Biochemist: The target is a RelE/StbE family addiction module toxin from Eggerthellaceae: MYRSINSPAFERDVKKCMKKHWDMGSFKAAISAILHSDEEPIPLKYNDHALSGNLQGKRELHVKGRTSDWLIMYEIVDGVVGFARTGGHDDLF

The starting binder is a nanobody, numbered sequentially along its chain: QVQLQESGGGLVQPGGSLRLSCAASGTDVSLDFMGWYRQAPGKERELVASILSEDMRIYAESVEGRFTISRDNVKNTLYLQMNSLKPEDTAMYYCRDLVTGSWGQGTQVTVSS

Here is the predicted structure of the unmutated complex.
Amino acid sequence: MYRSINSPAFERDVKKCMKKHWDMGSFKAAISAILHSDEEPIPLKYNDHALSGNLQGKRELHVKGRTSDWLIMYEIVDGVVGFARTGGHDDLF
Amino acid sequence: QVQLQESGGGLVQPGGSLRLSCAASGTDVSLDFMGWYRQAPGKERELVASILSEDMRIYAESVEGRFTISRDNVKNTLYLQMNSLKPEDTAMYYCRDLVTGSWGQGTQVTVSS
């Protein structure tokens, strides 16, 4: 399992998601999938993929898959997961 | 099966302090996302505080600086330290496991003006 760090922006984003009553059980499952990705592939339902352009090096994961736009933006550097942002597509882009 | 039991509520004067406890079984409070919610009569249940990790604690704006969420992994217990209490803090307070969605039965906090 990877170690992780949270950006200040990520922490603020999580607070917003909680205020909207978004499903924190699904969120924890998605976080766990990312952190265990050194041991097992991230499940396909998460539609995890690399970002490009000015976000090259970062990845995004869909917390509830294709049924919602809840995203986690992260990167993996030197065996550490850095959580950058989370929230709806319009909030992140 | 998750079981959550709150305690520590009571009647307190404005400016006073209380510490709420939530004894948990069927879950590990050090591993799950845990939180405190409250509900005043005629109002919706609202988030008060949550602990997602030792480095991520989230507070409602109305309690920030006054309330502190913590946990004791040995006792498997979640705490809410409430300082500088105000009449508007009067509510039923609930412990919640945010991952399973399970609720405790609640403990009443009454701050008399």
């Amino acid at each position: 399992m990877y170690r992780s760090i949270n950006s200040p922006a990520f922490e603020r984003d999580v607070k917003k998601c909680m205020k909207k009553h978004w499903d924190m059980g699904s969120f924890k499952a998605a976080i766990s999938a990312i952190l265990h990705s050194d041991e097992e592939p991230i499940p396909l339902k998460y539609n995890d993929h690399a970002l490009s352009g000015n976000l090259q090096g970062k990845r995004e994961l869909h917390v509830k898959g294709r049924t919602s736009d809840w995203l986690i933006m992260y990167e993996i550097v030197d065996g550490v997961v850095g959580f950058a942002r989370t929230g709806g597509h319009d909030d992140l882009f | 099966q998750v079981q959550l039991q709150e305690s520590g509520g009571g009647l307190v004067q404005p400016g006073g302090s209380l510490r709420l406890s939530c004894a948990a079984s069927g879950t590990d409070v050090s591993l799950d996302f845990m939180g405190w919610y409250r509900q005043a009569p005629g109002k919706e249940r609202e988030l008060v505080a949550s602990i997602l990790s030792e480095d991520m604690r989230i507070y409602a704006e109305s309690v920030e600086g006054r309330f502190t969420i913590s946990r004791d992994n040995v006792k498997n217990t979640l705490y809410l330290q409430m300082n500088s209490l105000k009449p508007e803090d009067t509510a039923m307070y609930y412990c919640r496991d945010l991952v399973t969605g399970s609720w405790g039965q609640g403990t009443q906090v009454t701050v008399s003006s």

Structural biologist: All the complexes here are computed models, so every binding outcome is a prediction rather than a measurement.

Biochemist: If I58E goes into the binder's CDR2, is the modelled complex more or less stable?

Structural biologist: Less stable, by prediction. Neither the starting binder nor the mutant settles into a reliable pose, so contacts can't explain the difference. The starting sequence remains the current lead.

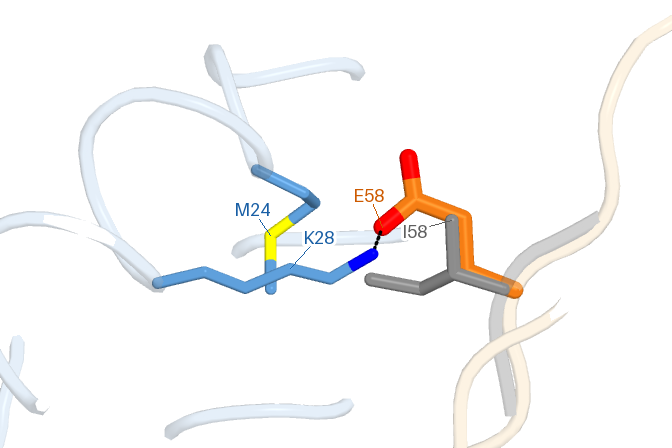
I58E near target M24 and K28, with the old binder laid onto the new pose, the old side chain gray, the new one orange and target residues blue. Only one of the repeated predictions is pictured each time, with dashes for its possible hydrogen bonds; the text counts only contacts that most of the models share.

Biochemist: So if I introduce S53F, also in CDR2, does predicted binding go down?

Structural biologist: No, it goes up sharply. Where the serine version has no dependable pose, F53 rests against the target's N6, F10, I31 and F83. That patch is mostly hydrophobic, and burying an aromatic ring there probably anchors the binder. The S53F design becomes the current lead.

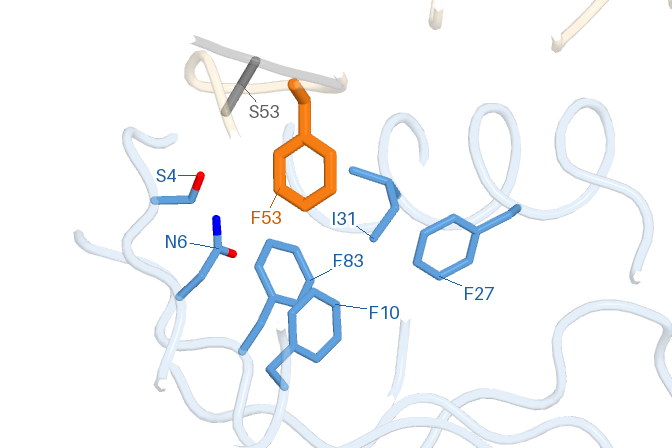
S53F with target S4, N6, F10, F27, I31 and F83.

Biochemist: Which direction does predicted binding move with I58N?

Structural biologist: Steeply downward. In the current lead, I58 lies against V14 and K15 on a target helix. With asparagine, the model can no longer place the binder with confidence. A polar amide is presumably a poor partner for valine and the hydrocarbon stem of lysine. We keep I58.

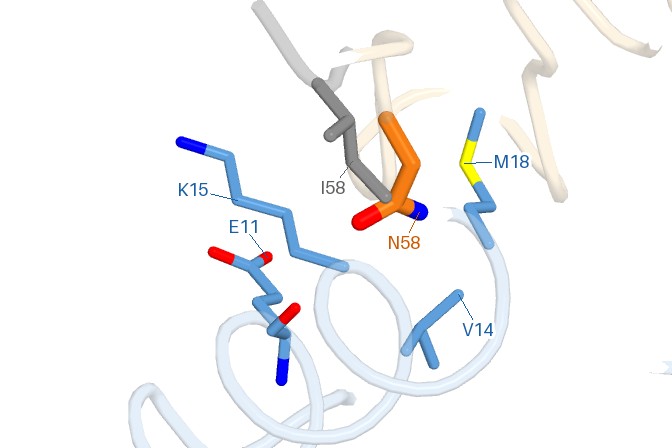
I58N with target E11, V14, K15 and M18.

Biochemist: Assess whether Y59P, next along CDR2, damages binding in the model.

Structural biologist: It does; predicted binding suffers. Proline retains the hydrogen bond from this position's backbone to target K15. Elsewhere, binder F33 gains contact with target M24, while binder M56 loses target V14. Proline's rigid ring may shift the loop, though that is only an inference. Y59 stays.

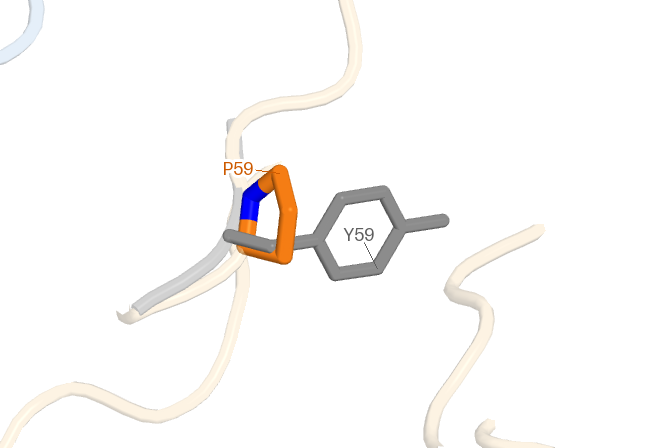
Y59P, with no target residue close enough to be drawn.

Biochemist: Estimate whether S50H in CDR2 improves, impairs or maintains binding.

Structural biologist: It likely impairs it, and the predicted loss is large. The small S50 sits against target M18, and with histidine no convincing pose emerges. There may be too little room for a ring, so the serine remains.

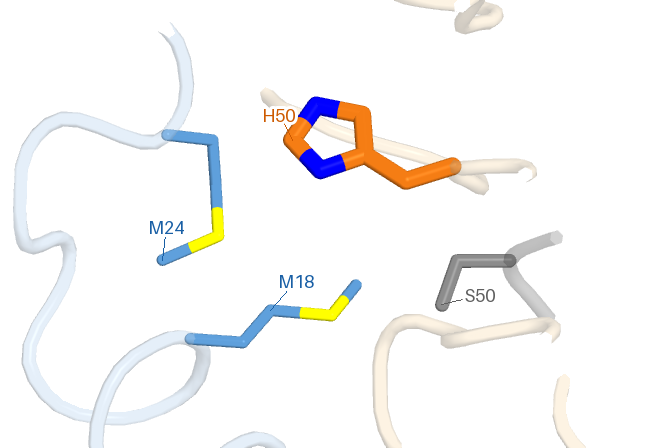
S50H with target M18 and M24.

Biochemist: With E54Y in CDR2, would the complex be more or less stable?

Structural biologist: The prediction is less stable. E54 only grazes the target's S4 and N6. Tyrosine reaches target M1, S4 and L35 and hydrogen-bonds to the backbone of Y2. The added contacts don't account for the decline, and they show that touching more of the target is no guarantee. The mutation is dropped.

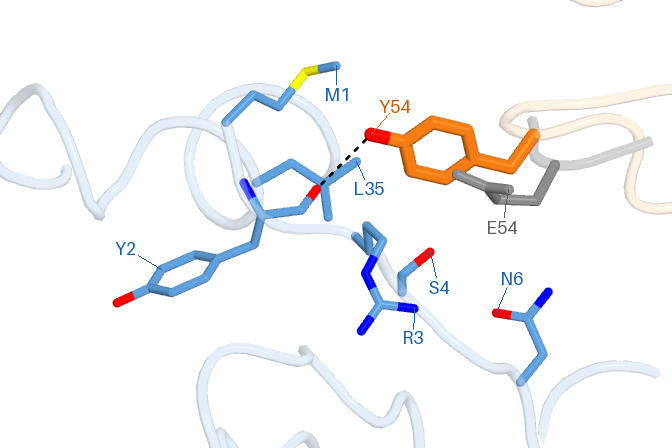
E54Y with target M1, Y2, R3, S4, N6 and L35.

Biochemist: If I introduce Y59S, is binding expected to go down?

Structural biologist: No, it holds about steady in the model. Serine makes the same backbone hydrogen bond to target K15 that tyrosine does, which suggests the aromatic ring contributes little. The current lead is unchanged.

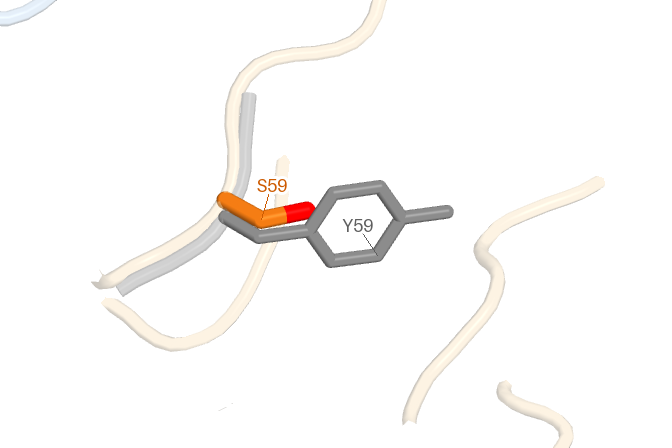
Y59S, with no target residue near enough to show.

Biochemist: Which way does computed binding move with M56G in CDR2?

Structural biologist: Downward, by a lot. M56 spreads across the target's N6, F10, E11 and V14, and the glycine version has no trustworthy pose. Glycine removes a long nonpolar side chain and makes the loop more flexible, and either could be responsible. We keep the methionine.

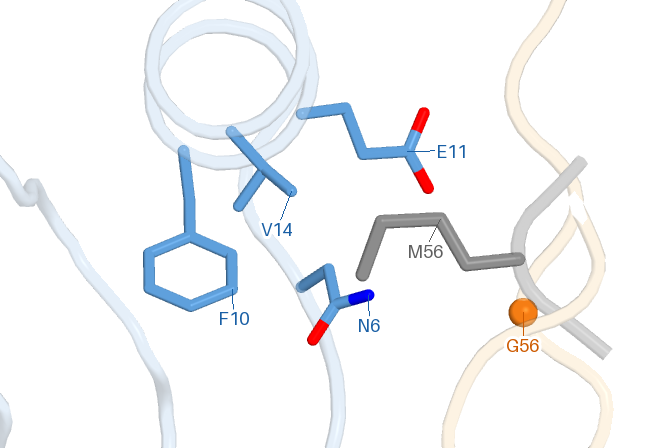
M56G with target N6, F10, E11 and V14.

Biochemist: Assess whether E54Q damages binding to the target.

Structural biologist: It doesn't; predicted binding improves. Glutamate merely brushes target S4 and N6, whereas glutamine hydrogen-bonds to the backbone of Y2 and S4 and to the S4 side chain. Binder F53 gives up its contact with target N6. The two side chains are similar in size, but the amide can donate hydrogen bonds as well as accept them. That probably suits this exposed backbone better than a carboxylate or a bulky tyrosine. E54Q joins S53F in the current lead.

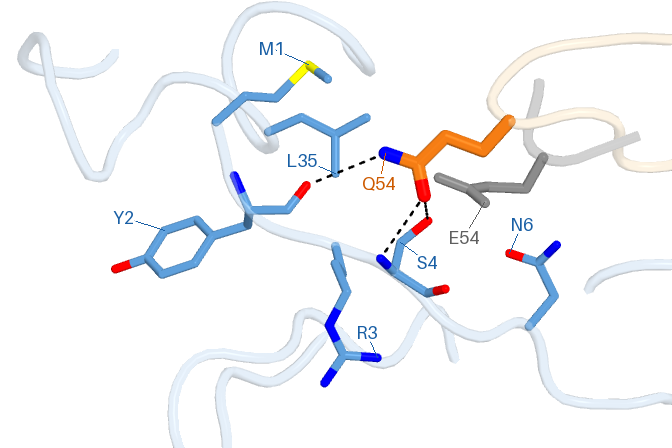
E54Q with target M1, Y2, R3, S4, N6 and L35.

Biochemist: What is your estimate for F53T: does it improve, impair or maintain binding?

Structural biologist: It likely impairs it severely, going by the model. Phenylalanine engages the target's F10, I31 and F83, while threonine only skims N6. Binder Q54 also loses its hydrogen bonds to target Y2 and S4, so the ring seems to hold its neighbor in position too. F53 stays.

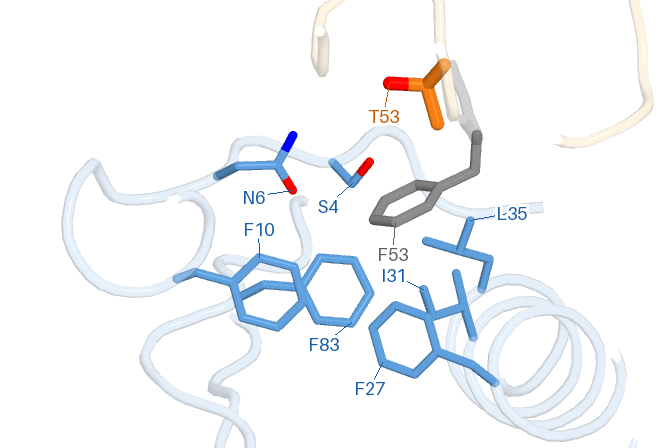
F53T with target S4, N6, F10, F27, I31, L35 and F83.

Biochemist: If F33Y goes into CDR1, is the complex predicted to be more or less stable?

Structural biologist: About equally stable. Both rings lie against F27 and K28 on a target helix. The extra hydroxyl appears to be tolerated without adding anything, so the current lead keeps F33.

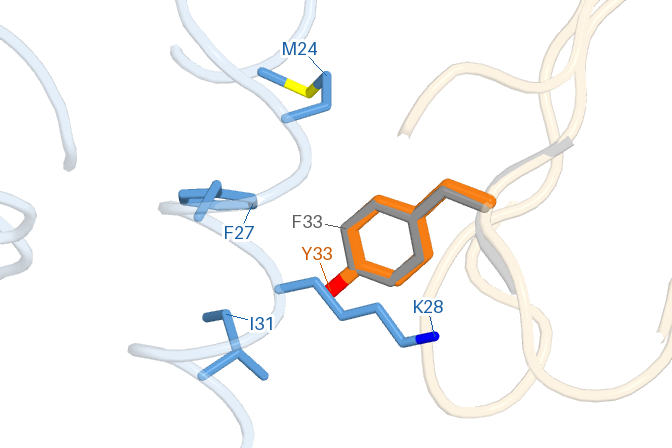
F33Y with target M24, F27, K28 and I31.

Biochemist: So if I introduce V99R in CDR3, does modelled binding go down?

Structural biologist: Yes, it drops. Valine touches target G25 and K28. Arginine still touches K28 but brings its positive charge close to the lysine's, and binder L31 loses its backbone hydrogen bond to that lysine. Repulsion and added bulk could both contribute. Valine is retained.

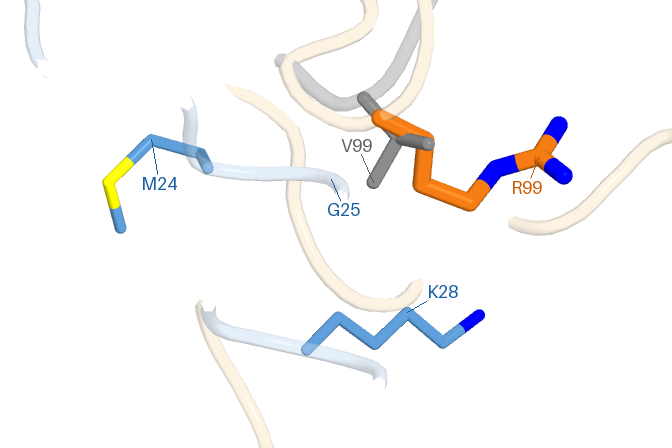
V99R with target M24, G25 and K28.

Biochemist: Which direction does predicted binding move with Y59D?

Structural biologist: Nowhere; it stays roughly flat. The backbone hydrogen bond to target K15 persists. Binder F33 picks up target M24, and binder I58 gains target M18 as binder L98 loses it. Tyrosine, serine and aspartate all fare alike here, consistent with a position that works through its backbone. Y59 remains.

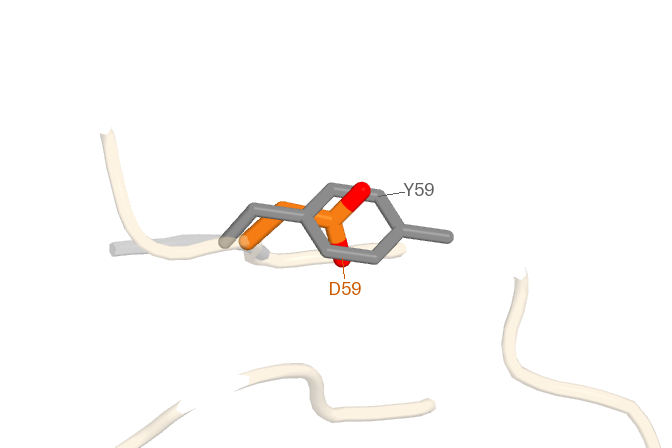
Y59D, with no target residue within drawing distance.

Biochemist: Assess whether F33L damages binding in the model.

Structural biologist: It does; predicted binding suffers badly. Phenylalanine covers target F27 and K28, but with leucine the binder's placement becomes uncertain. Since tyrosine is tolerated, the site seems to need a broad aromatic face beyond mere hydrophobicity. We stay with F33.

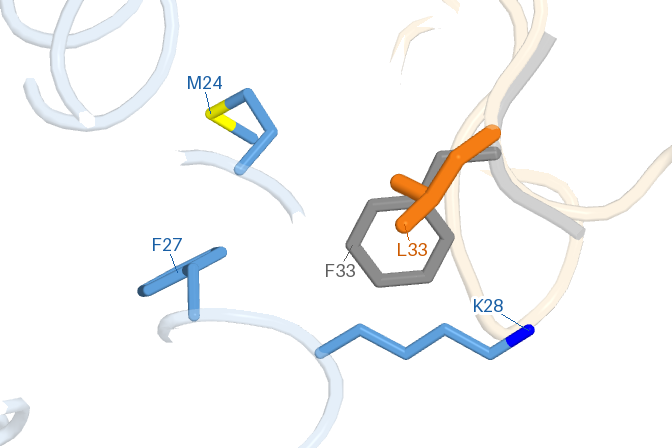
F33L with target M24, F27 and K28.

Biochemist: Estimate whether I58T improves, impairs or maintains binding.

Structural biologist: It likely impairs it, with a large computed drop. Isoleucine's packing against target V14 and K15 gives way to faint contact with K15 and M18. Binder F33 gains target M24, but binder Q54 loses its bond to the target's Y2 backbone, and binder E61 its salt bridge with target K15. Threonine is branched like isoleucine, yet probably too short and polar. It isn't carried forward.

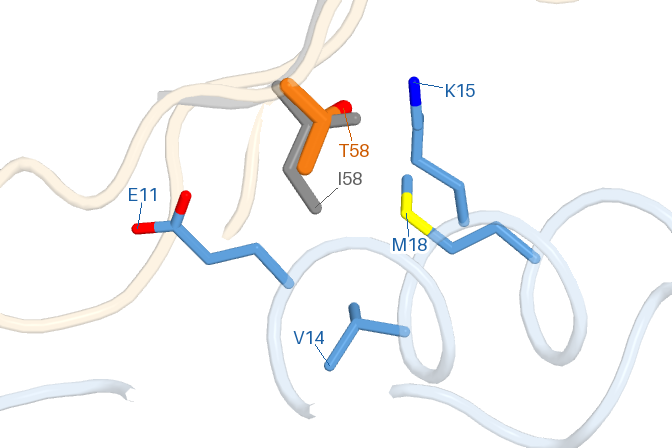
I58T with target E11, V14, K15 and M18.

Biochemist: If D32L goes into CDR1, would the complex be more or less stable?

Structural biologist: Much less stable in the prediction. D32 forms a salt bridge with target K28. Leucine can lean on the lysine but can't pair with its charge, and binder L31's backbone hydrogen bond to K28 disappears as well. Nonpolar contact seems a poor substitute for those interactions, so D32 stays.

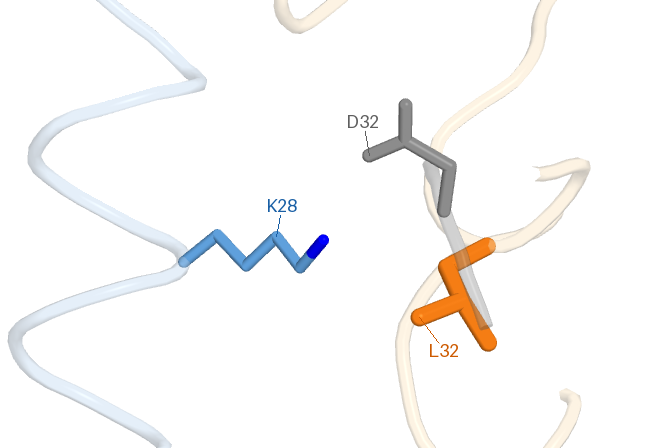
D32L with target K28.

Biochemist: If I introduce I58L, does predicted binding go down?

Structural biologist: No, it goes up. Leucine keeps isoleucine's contacts with target V14 and K15 and extends to E11. Binder F33 gains target M24, although binder E61 loses its salt bridge with K15. Unlike the polar replacements, leucine preserves the hydrophobic bulk, and branching farther from the backbone may fit this helix better. I58L joins S53F and E54Q in the current lead.

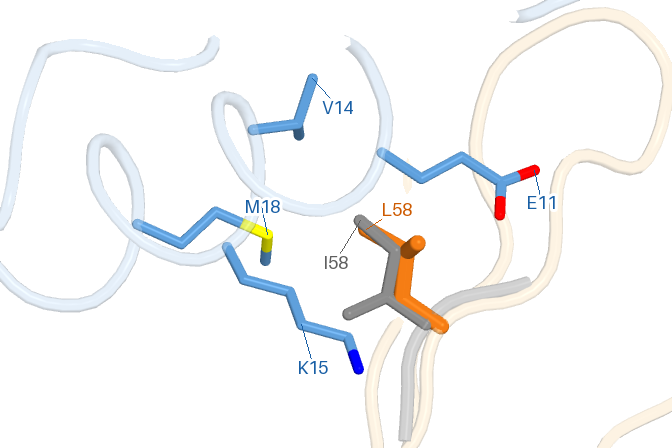
I58L with target E11, V14, K15 and M18.

Biochemist: Which way is binding expected to move with F53I?

Structural biologist: Sharply downward. Isoleucine keeps target I31 and reaches L35, but misses the aromatic F10 and F83. Binder F33 also loses target M24 and F27, and binder M56 loses target V14. Taken with serine and threonine, this suggests the site needs the size and shape of a ring. We keep F53.

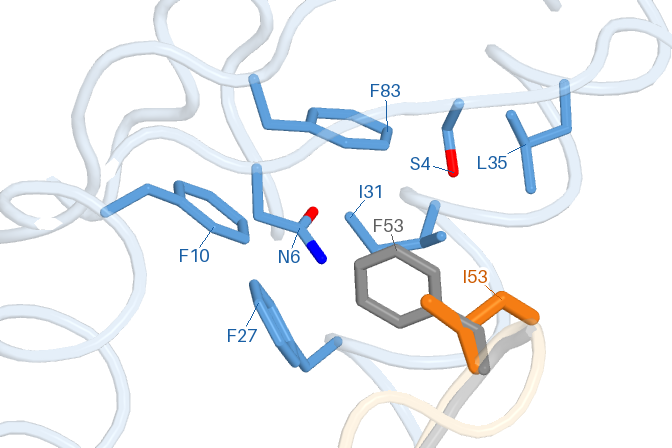
F53I with target S4, N6, F10, F27, I31, L35 and F83.

Biochemist: Assess whether V99Y damages binding to the target.

Structural biologist: It does; predicted binding suffers heavily. In the current lead, valine touches just target G25. Tyrosine adds target K28, and binder S50 gains target M18, but K28 loses both its salt bridge with binder D32 and its hydrogen bond to binder L31's backbone. Like arginine, tyrosine may crowd the lysine away from its partners, even without a charge. V99 stays.

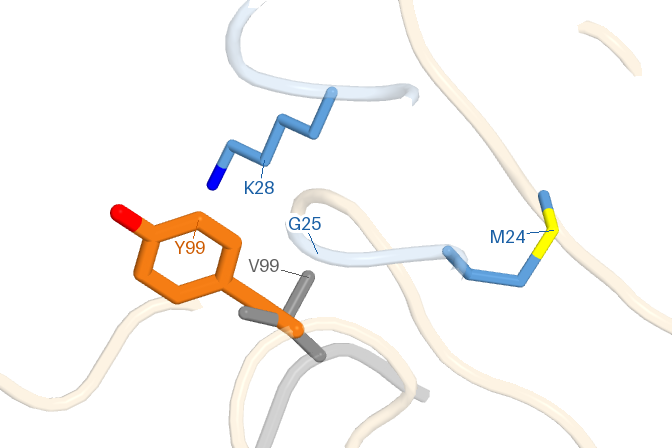
V99Y with target M24, G25 and K28.

Biochemist: Which design comes out best overall?

Structural biologist: The one carrying S53F, E54Q and I58L. Its predicted binding is far better than the starting binder's, and its interface is modelled with confidence.

Its sequence is: QVQLQESGGGLVQPGGSLRLSCAASGTDVSLDFMGWYRQAPGKERELVASILFQDMRLYAESVEGRFTISRDNVKNTLYLQMNSLKPEDTAMYYCRDLVTGSWGQGTQVTVSS

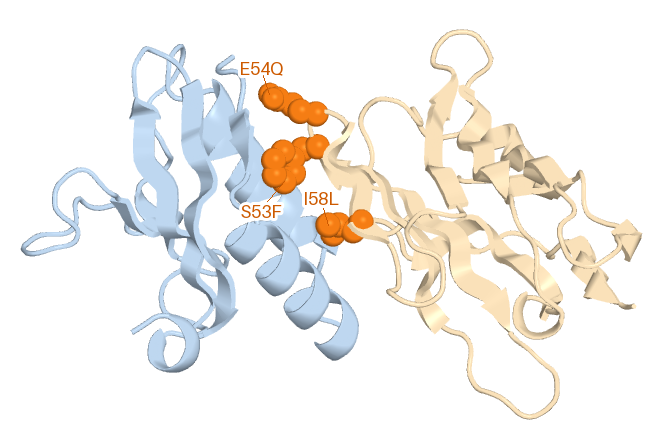
The whole final complex, with the target pale blue, the binder pale orange and the side chains that differ from the start as orange spheres.

Biochemist: What does this target want from a binder?

Structural biologist: The predictions favor a hydrophobic center bordered by well-placed polar contacts. On the binder, that means phenylalanine at 53 against target F10, I31 and F83, and phenylalanine or tyrosine at 33 against target F27 and K28. Methionine at 56 and leucine at 58 cover the target helix from F10 to K15, while binder L47 and L98 meet target M18.

Around that center, the models favor glutamine at 54 for hydrogen bonds to target Y2 and S4, and aspartate at 32 to pair with target K28, which also bonds to binder L31's backbone. Position 59 reaches target K15 through its backbone and accepts varied side chains, though proline fares worse.

They disfavor losing the ring at 33 or 53, stripping the side chain from 56, putting polar residues at 58 or removing the charge at 32. Bulky replacements at 50, 54 and 99 also lower predicted binding, and the modest valine at 99 seems to leave target K28 room to meet its partners.